Mutations in a nanobody designed against Sulfolobaceae aldose 1-epimerase

The target is aldose 1-epimerase from Sulfolobaceae.

Target sequence: MQVRISSGELEAIIDQRGAYLTSFKMKGKNVITEGQERQTRGGMAILLPFANRVKGGRYEWKGRVYNLPLNREGNAIHGLVMDKTFQILFRDDREVRLGTELRDQGYPSRLNVEVNYSLRSELRCTISVKNEGDEAPLVVGTHPYFIVKGDWRISPSKGKRCVMREKIPTGEMIDFNITQGDYDDCFYLPGDVILSSNYSRVKISKPGMDFVQLYTGIPGAVAVEPMSGAPNAFNNGIGLITLASGERREFEIEIQVSLVEEG

Starting nanobody, numbered sequentially along the chain: QVQLQESGGGSVQAGGSLRLSCVASGSLESFYLLDWYRQAPGKQRELVAGISFNGYTKYGDFVKGRFTISRDNAKNTVYLQMDSLKPEDTAVYYCAASLDDDNDDYADYWGHGTQVTVSS

Structure prediction before any mutation:
């Protein structure tokens, strides 16, 4: 079931499946690509308890080995909530809050997960995670596919790139200046990020989510993916959150848009 | 626009072999998955073999070790070596490519297909 919210010039549609943002429009024009049945092709997916890959779908936590569902490349990817139906906990014209319990044999605890979307002059997505079991590893991320036209740029453009082997970080980071090009890369970029092109200027505020995956593989879009930790953090520890028993942690992404011209 | 072009289809007697080729207009490294599917008349399309960007392979259960998928990135070509062919392998074979992987079988791009006919 999909839920529509609106405020002023903004509107969004959220699917209960995965708390998946399938549409975000300003003045009737798409800011992100439309969501699809496959959440890796458009929209903005919610990623937890890990974002991006876990190598071999396998990790060790407190002396125990855990296994996750494998994809066609032999890794696990993008968490465990994309196929879960979230319950609507609250909704009005401008806001929807969705909730689910995450419980999986590949994960050492139970999490209460709430995702809140609200619109004012911007879109705000708040992800609240409460650990209702033993201490557990956590990475949270989102996967928005922003529409671009012509050349695009990221500001700030200077950050650190994770050196990758077969899309898994080696552990090394190198200074890197992000320019127009093809990417499927993780960057350490603390603070706000601005994506601009001849279509729009998008400012992403992402406190506590200092890693950004850039992905250019879908034509006409750039995915700018805030993440609280690096790919394979369950194994390499980079940006990994240790969520204490009973702890609640919140992550917020704010998306502010200025349209440049109708394309 | 991604273009996929199959070749190597034809007629062969049971027990014979064929090698299918698929040439992509872009770099093979830009795809997460490169797959072969087949469809016989009146049947649903089914995965025959696939290979991911990191070389991980998957085969349909009916293959039972008879087929081998491989790729040559320098030639932008993926291959399907089909040995010990049976009349049941008669179908149109399609090359397919995916931009991302969702833990299931899916393709963003499809070739036009090549006919394989195995006579008894």
């Amino acid at each position: 079931m999909q839920v529509r919210i609106s405020s002023g010039e903004l509107e969004a549609i959220i699917d209960q499946r995965g708390a998946y943002l399938t549409s975000f429009k300003m003045k009737g024009k798409n800011v992100i690509t439309e969501g699809q049945e496959r959440q890796t092709r458009g929209g903005m997916a919610i990623l937890l308890p890990f974002a991006n890959r876990v190598k071999g779908g396998r990790y060790e936590w407190k002396g125990r080995v855990y296994n996750l569902p494998l994809n066609r490349e032999g890794n696990a990817i993008h968490g465990l909530v994309m196929d879960k139906t979230f319950q609507i906990l609250f909704r009005d014209d401008r806001e929807v809050r969705l909730g689910t319990e995450l419980r999986d044999q590949g994960y050492p605890s139970r999490l209460n997960v709430e995702v809140n979307y609200s619109l004012r002059s911007e879109l705000r997505c708040t992800i609240s995670v409460k650990n209702e079991g033993d201490e557990a590893p956590l990475v949270v991320g989102t996967h928005p596919y922003f529409i671009v036209k012509g050349d695009w740029r990221i500001s700030p453009s200077k950050g650190k790139r994770c050196v990758m082997r077969e899309k898994i970080p080696t552990g090394e980071m190198i200074d890197f200046n992000i320019t127009q090009g093809d990417y499927d890369d993780c960057f350490y970029l603390p603070g706000d990020v601005i994506l601009s092109s001849n279509y729009s200027r998008v400012k992403i505020s992402k406190p506590g989510m200092d890693f950004v995956q850039l992905y250019t593989g879908i034509p006409g879009a750039v995915a700018v993916e805030p993440m609280s930790g690096a790919p394979n953090a369950f194994n390499n520890g980079i940006g990994l959150i240790t969520l204490a028993s009973g702890e609640r942690r919140e992550f917020e992404i704010e998306i502010q848009v200025s349209l440049v011209e109708e394309g | 626009q991604v273009q996929l072009q199959e070749s190597g289809g034809g007629s062969v007697q049971a027990g014979g072999s064929l090698r299918l080729s698929c040439v992509a207009s872009g770099s093979l490294e830009s795809f997460y998955l490169l797959d072969w599917y087949r469809q016989a008349p009146g049947k649903q399309r089914e995965l025959v073999a696939g290979i991911s960007f990191n070389g991980y392979t998957k085969y349909g259960d009916f293959v039972k070790g008879r087929f081998t998928i491989s790729r040559d990135n320098a030639k932008n070509t993926v291959y399907l070596q089909m040995d010990s062919l049976k009349p049941e392998d008669t179908a149109v074979y399609y090359c397919a490519a995916s931009l991302d992987d969702d833990n299931d079988d899916y393709a963003d791009y499809w070739g036009h297909g090549t006919q394989v006919t195995v006579s008894s």

All structures and outcomes below are computed predictions, and none has been tested experimentally.

The first candidate changes the starting nanobody, the initial reference, by Gly50 to Leu, Asp100 to Gly and Asn103 to Asp. Gly50 grazes target Arg72, the Asp100 backbone hydrogen bonds to target Arg41, and Asn103 rests against target Asn71. The candidate ranks far lower. It has no reliable bound structure, and the loss cannot be assigned to one mutation.

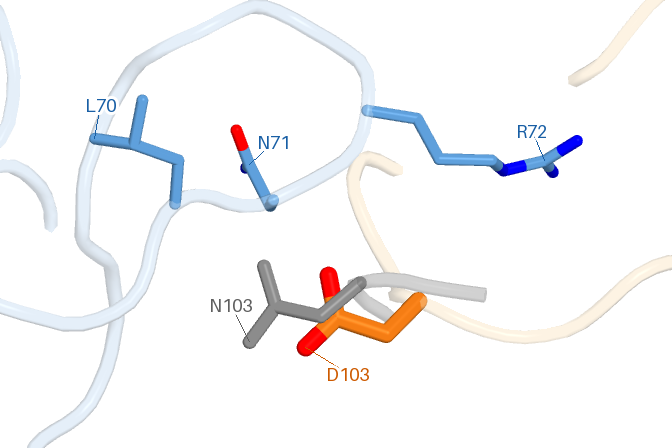
Asn103 to Asp near target Leu70, Asn71 and Arg72, with the old side chain gray, the new one orange and target residues blue. Only one of the repeated predictions is pictured each time, with dashes for its possible hydrogen bonds; a bond that most other predictions lack is treated as absent in the text.

Ile51 to Ser is paired with Tyr106 to Trp. Ile51 lies at the edge of target Arg72, while Tyr106 sits against target Arg38 and Arg41. Predicted binding is greatly reduced, and no dependable placement emerges. The larger ring may fit poorly beside the arginines, or serine may weaken the nanobody's own packing.

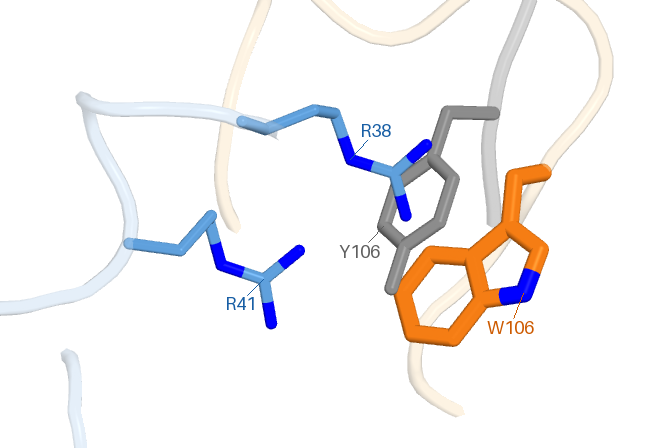
Tyr106 to Trp beside target Arg38 and Arg41.

Asp100 to Tyr alone replaces a CDR3 residue that holds target Arg41 through its backbone. The mutation is predicted to be strongly beneficial, and this candidate becomes the reference. Tyr100 keeps the backbone bond, lies against target Thr40, His78 and Tyr215, and hydrogen bonds to target His78 and His143. A ring with a polar tip probably fills a site that aspartate leaves unused. Elsewhere, Asn103 gains a hydrogen bond to the target Leu70 backbone. The gain comes even though Asp101 nears the like-charged target Glu73, and Asp102 and Asp105 lose their salt bridges to target Arg38 and Arg72, respectively.

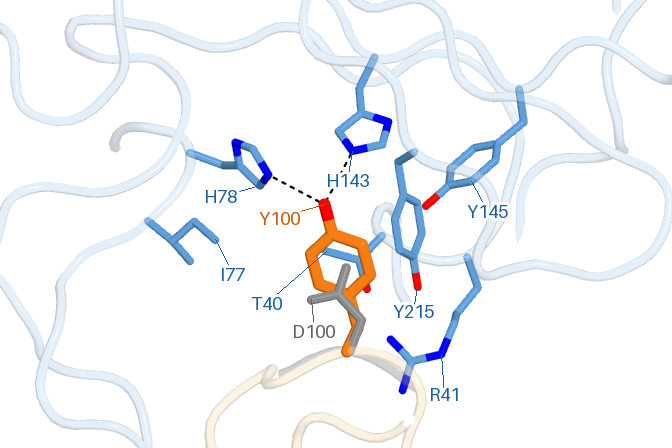
Asp100 to Tyr among target Thr40, Arg41, His78, His143 and Tyr215.

The next candidate carries Tyr32 to Asp, Asp102 to Asn and Asp104 to Lys. Tyr32 contacts target Lys167 and hydrogen bonds to target Asp184. Asp102 engages target Thr40 and Arg41, and Asp104 forms a salt bridge with target Arg38. The candidate scores far below the reference, and its position on the target is uncertain. Unfavorable charges are a plausible cause, since the set removes acidic partners of the arginines and puts an acid where it could repel target Asp184.

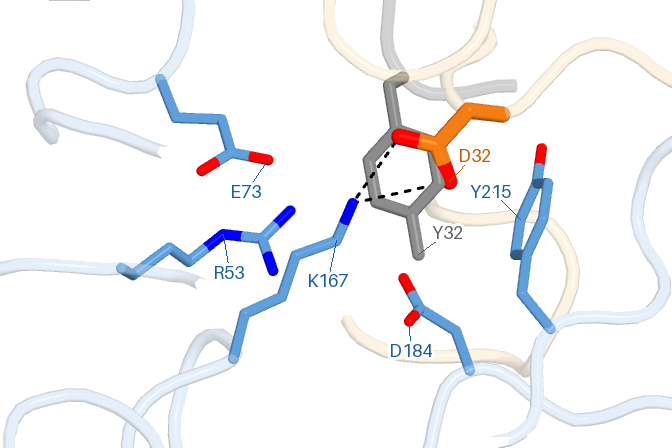
Tyr32 to Asp near target Lys167, Asp184 and Tyr215.

Leu99 to Gln is combined with Tyr106 to Asn. Leu99 touches target Ile218 and bonds through its backbone to target Tyr215, and Tyr106 covers target Arg38 and Arg41. The pair is predicted to destabilize the complex severely. No trustworthy structure results, but either polar replacement could sacrifice useful packing.

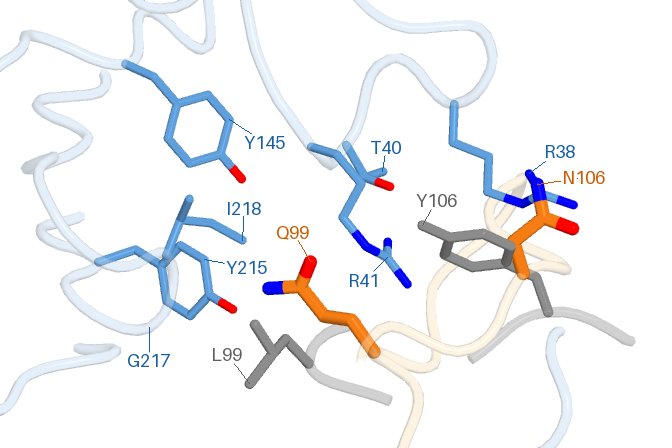
Leu99 to Gln and Tyr106 to Asn, overlaid on the reference pose, with target Arg38, Arg41, Tyr215 and Ile218.

Another candidate makes Tyr100 to Arg, Asp102 to Glu and Asp104 to Gln. These positions contact, respectively, the target's histidine site, its Thr40 and Arg41, and its Arg38. Predicted binding falls sharply, with no well-defined complex. Losing the tyrosine ring and shifting charge toward positive near target arginines may both contribute.

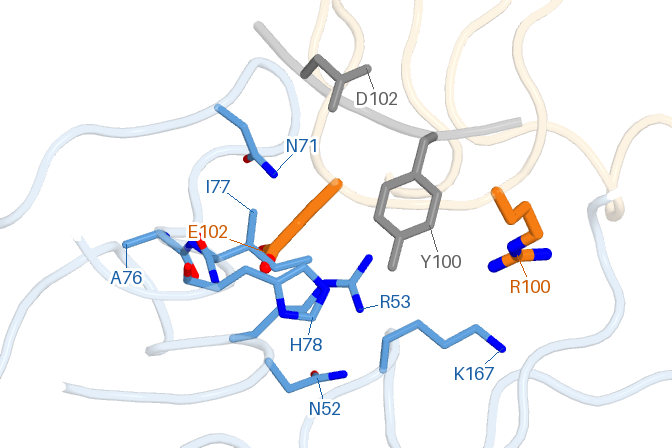
Asp102 to Glu and Tyr100 to Arg, overlaid on the reference pose, with target Arg53, Asn71, Ile77 and His78.

Ser52 to Gly removes a small CDR2 side chain that rests on target Glu73. The mutation is predicted to be highly deleterious. Gly52 makes no persistent target contact, although Tyr56 now reaches target Arg72. The serine probably matters for its fit against the glutamate, or because glycine makes the loop too flexible.

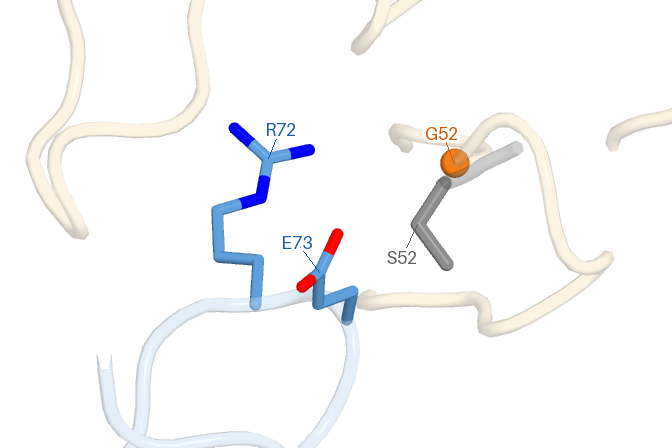
Ser52 to Gly next to target Arg72 and Glu73.

Tyr56 to Leu comes with Tyr109 to Trp. Tyr56 lies along target Glu73 and Gly74, whereas Tyr109 only brushes target Pro219. This candidate ranks much lower. Leu56 retains only the Glu73 contact, Trp109 skims target Gly217 and Pro219, and Tyr100 adds contact with target Ile77. These modest differences do not explain so large a loss.

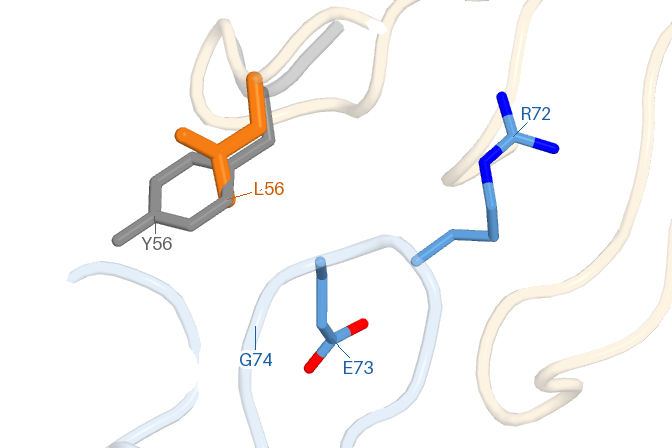
Tyr56 to Leu beside target Arg72, Glu73 and Gly74.

Asn103 to Tyr alone replaces a residue that touches target Asn71 and hydrogen bonds to the target Leu70 backbone. The candidate scores well below the reference and yields no reliable pose. With its present neighbors, the loop may be unable to accommodate the ring.

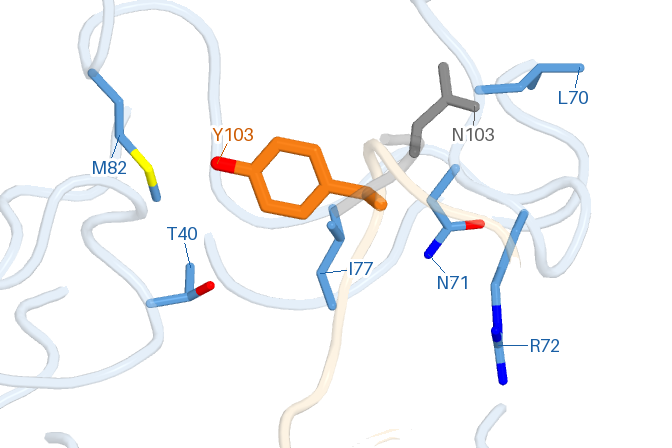
Asn103 to Tyr near target Leu70, Asn71, Arg72 and Ile77.

Ser30 to Lys accompanies Leu99 to Ile. Ser30 has no lasting target contact, and Leu99 meets target Tyr215 and Ile218. Predicted binding is improved, and both mutations enter the reference. Ile99 preserves those contacts and also reaches target Arg41, while the Asp101 backbone gains a hydrogen bond to target Asn71. Lys30 remains free of steady contact. A better fit of the branched isoleucine is the likelier explanation, although neither mutation is tested alone.

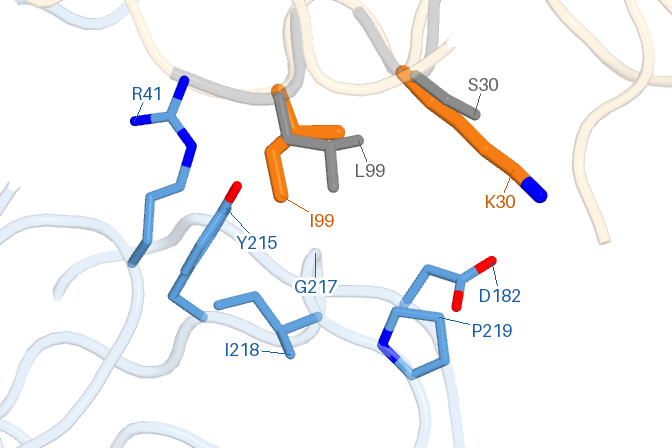
Leu99 to Ile and Ser30 to Lys, with target Arg41, Asp182, Tyr215 and Ile218.

Tyr56 to Thr, Asp101 to Ser and Asn103 to Tyr are applied together. Tyr56 touches target Glu73, Asp101 lies along target Asn71 to Glu73 with its charge near the glutamate, and Asn103 contacts target Leu70 and Asn71. The combination is predicted to be beneficial and becomes the reference. Thr56 hydrogen bonds to the target Glu73 backbone, and Ser101 replaces the charge conflict with a hydrogen bond to that residue. Tyr103 spreads over target Pro69, Leu70, Asn71 and Ile77, bonding to the Ile77 backbone.

Nearby, Lys58, Asp102 and Asp105 gain contacts with target Arg72. Asn54 stops packing against target Glu73, and the bonds from the Tyr100 backbone to target Arg41 and from Asp102 to target Thr40 disappear. Because Asn103 to Tyr is deleterious alone in the earlier reference, its effect appears to depend on context. Ser101 may let the loop shift to seat the ring, but no candidate isolates this.

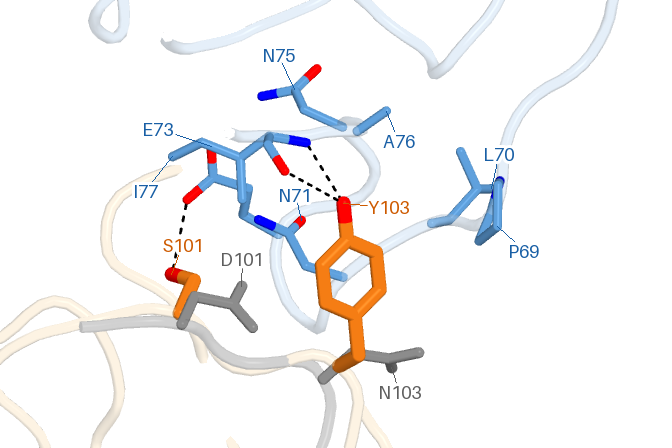
Asn103 to Tyr and Asp101 to Ser, with target Pro69, Leu70, Asn71, Glu73 and Ile77.

Tyr103 to Leu alters the residue spanning target Pro69 to Asn71 and Ile77. It is predicted to destabilize the complex substantially. Leu103 lies instead along target Asn71 to Glu73 and takes over the backbone bond to Arg72 from Asp102, which returns to target Thr40. Tyr100 loses its packing with target His78, and Ser101 its bond to target Glu73. In this context, the tyrosine probably holds the whole loop in register.

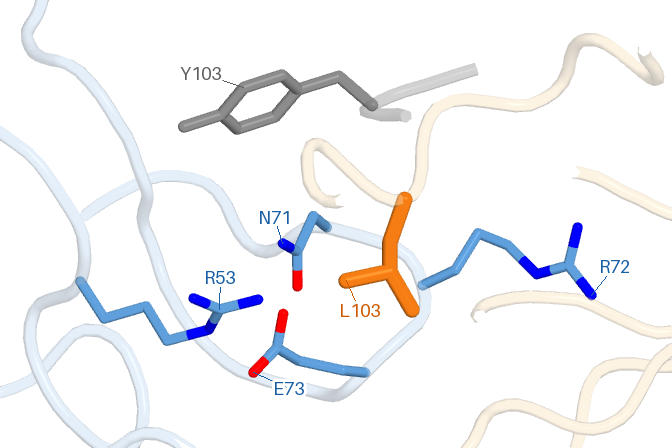
Tyr103 to Leu, with the reference overlaid on the new pose, near target Asn71, Arg72 and Glu73.

Leu28 to Ile and Thr57 to Leu change residues with no consistent target contact. The candidate ranks lower. Neither replacement gains a steady contact, yet Ile99 loses touch with target Arg41 and Tyr100 loses its bond to target His143. This suggests an indirect effect on loop placement.

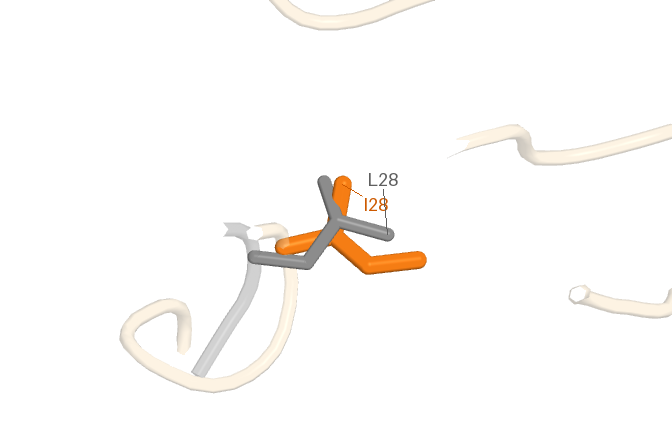
Leu28 to Ile, with no target residue close enough to draw.

Ser101 to Thr is joined by Asp102 to Lys. Ser101 hydrogen bonds to target Asn71 and Glu73, while Asp102 pairs with target Arg41 and bonds to the target Arg72 backbone. Predicted binding is markedly reduced, and the bound arrangement is unresolved. Charge reversal beside the arginine is a likely cause, though the added methyl at position 101 could also interfere.

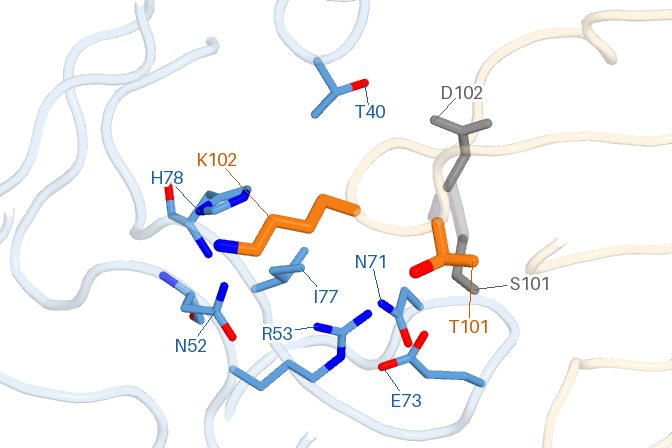
Asp102 to Lys and Ser101 to Thr, overlaid on the reference pose, with target Thr40, Arg53, Asn71 and Glu73.

Asp35 to Glu is paired with Ser101 to Tyr. Asp35 forms a salt bridge with target Arg72, and Ser101 sits against target Asn71 and Glu73. The candidate scores far below the reference, without a credible pose. Both replacements are larger, so crowding around this target loop is plausible.

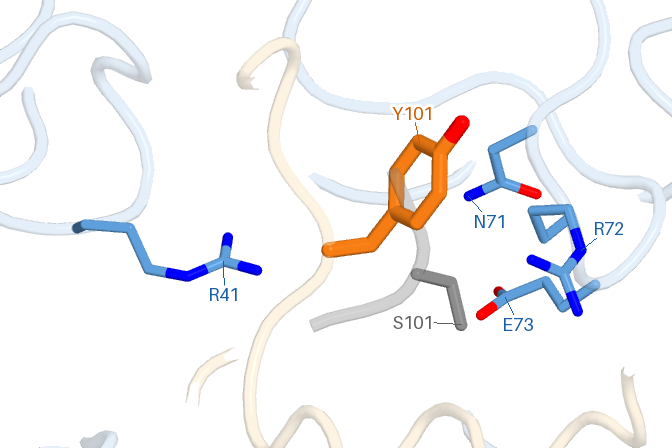
Ser101 to Tyr, overlaid on the reference pose, near target Arg41, Asn71, Arg72 and Glu73.

The best design carries Ser30 to Lys, Tyr56 to Thr, Leu99 to Ile, Asp100 to Tyr, Asp101 to Ser and Asn103 to Tyr. It ranks far higher than the starting nanobody, and its interface is predicted with confidence.

Final sequence: QVQLQESGGGSVQAGGSLRLSCVASGSLEKFYLLDWYRQAPGKQRELVAGISFNGTTKYGDFVKGRFTISRDNAKNTVYLQMDSLKPEDTAVYYCAASIYSDYDDYADYWGHGTQVTVSS

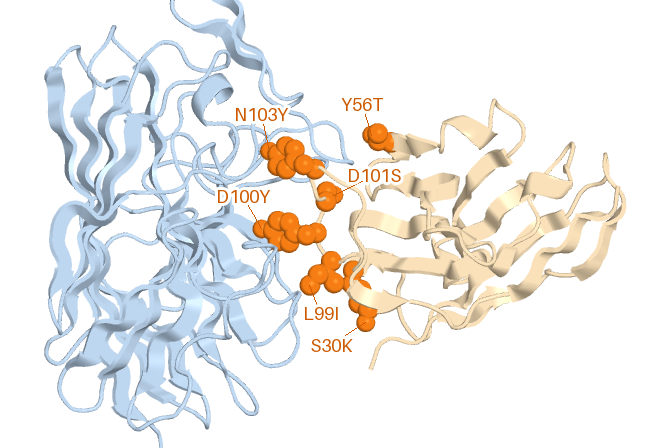
The final complex, with the target pale blue, the nanobody pale orange and side chains that differ from the start as orange spheres.

The predictions favor a binder anchored by CDR3. The clearest gain comes from tyrosine at position 100, which combines ring packing with hydrogen bonds to target His78 and His143. Beside it, they favor hydrophobic Ile99 against target Ile218 and small, uncharged Ser101 against target Glu73. Tyrosine at 103 suits the target's Pro69 to Asn71 stretch and Ile77, but is favored only in the design that also carries Ser101, Thr56, Ile99 and Lys30.

Around this anchor, the favored design meets target arginines with acids: Asp104 at Arg38, Asp102 and Asp108 at Arg41, and Asp35 and Asp105 at Arg72. Nanobody Tyr106 covers target Arg38 and Arg41, Tyr32 bonds to target Asp184, and CDR2 surrounds target Glu73 with Phe53 and the small polar Ser52, Asn54 and Thr56. The predictions argue against glycine at 52 and leucine in place of Tyr103. Less directly, since the evidence comes from combined mutations, they disfavor positive charge at 100, 102 or 104, bulk at 101, a polar side chain at 99, and replacing Tyr32 or Tyr106.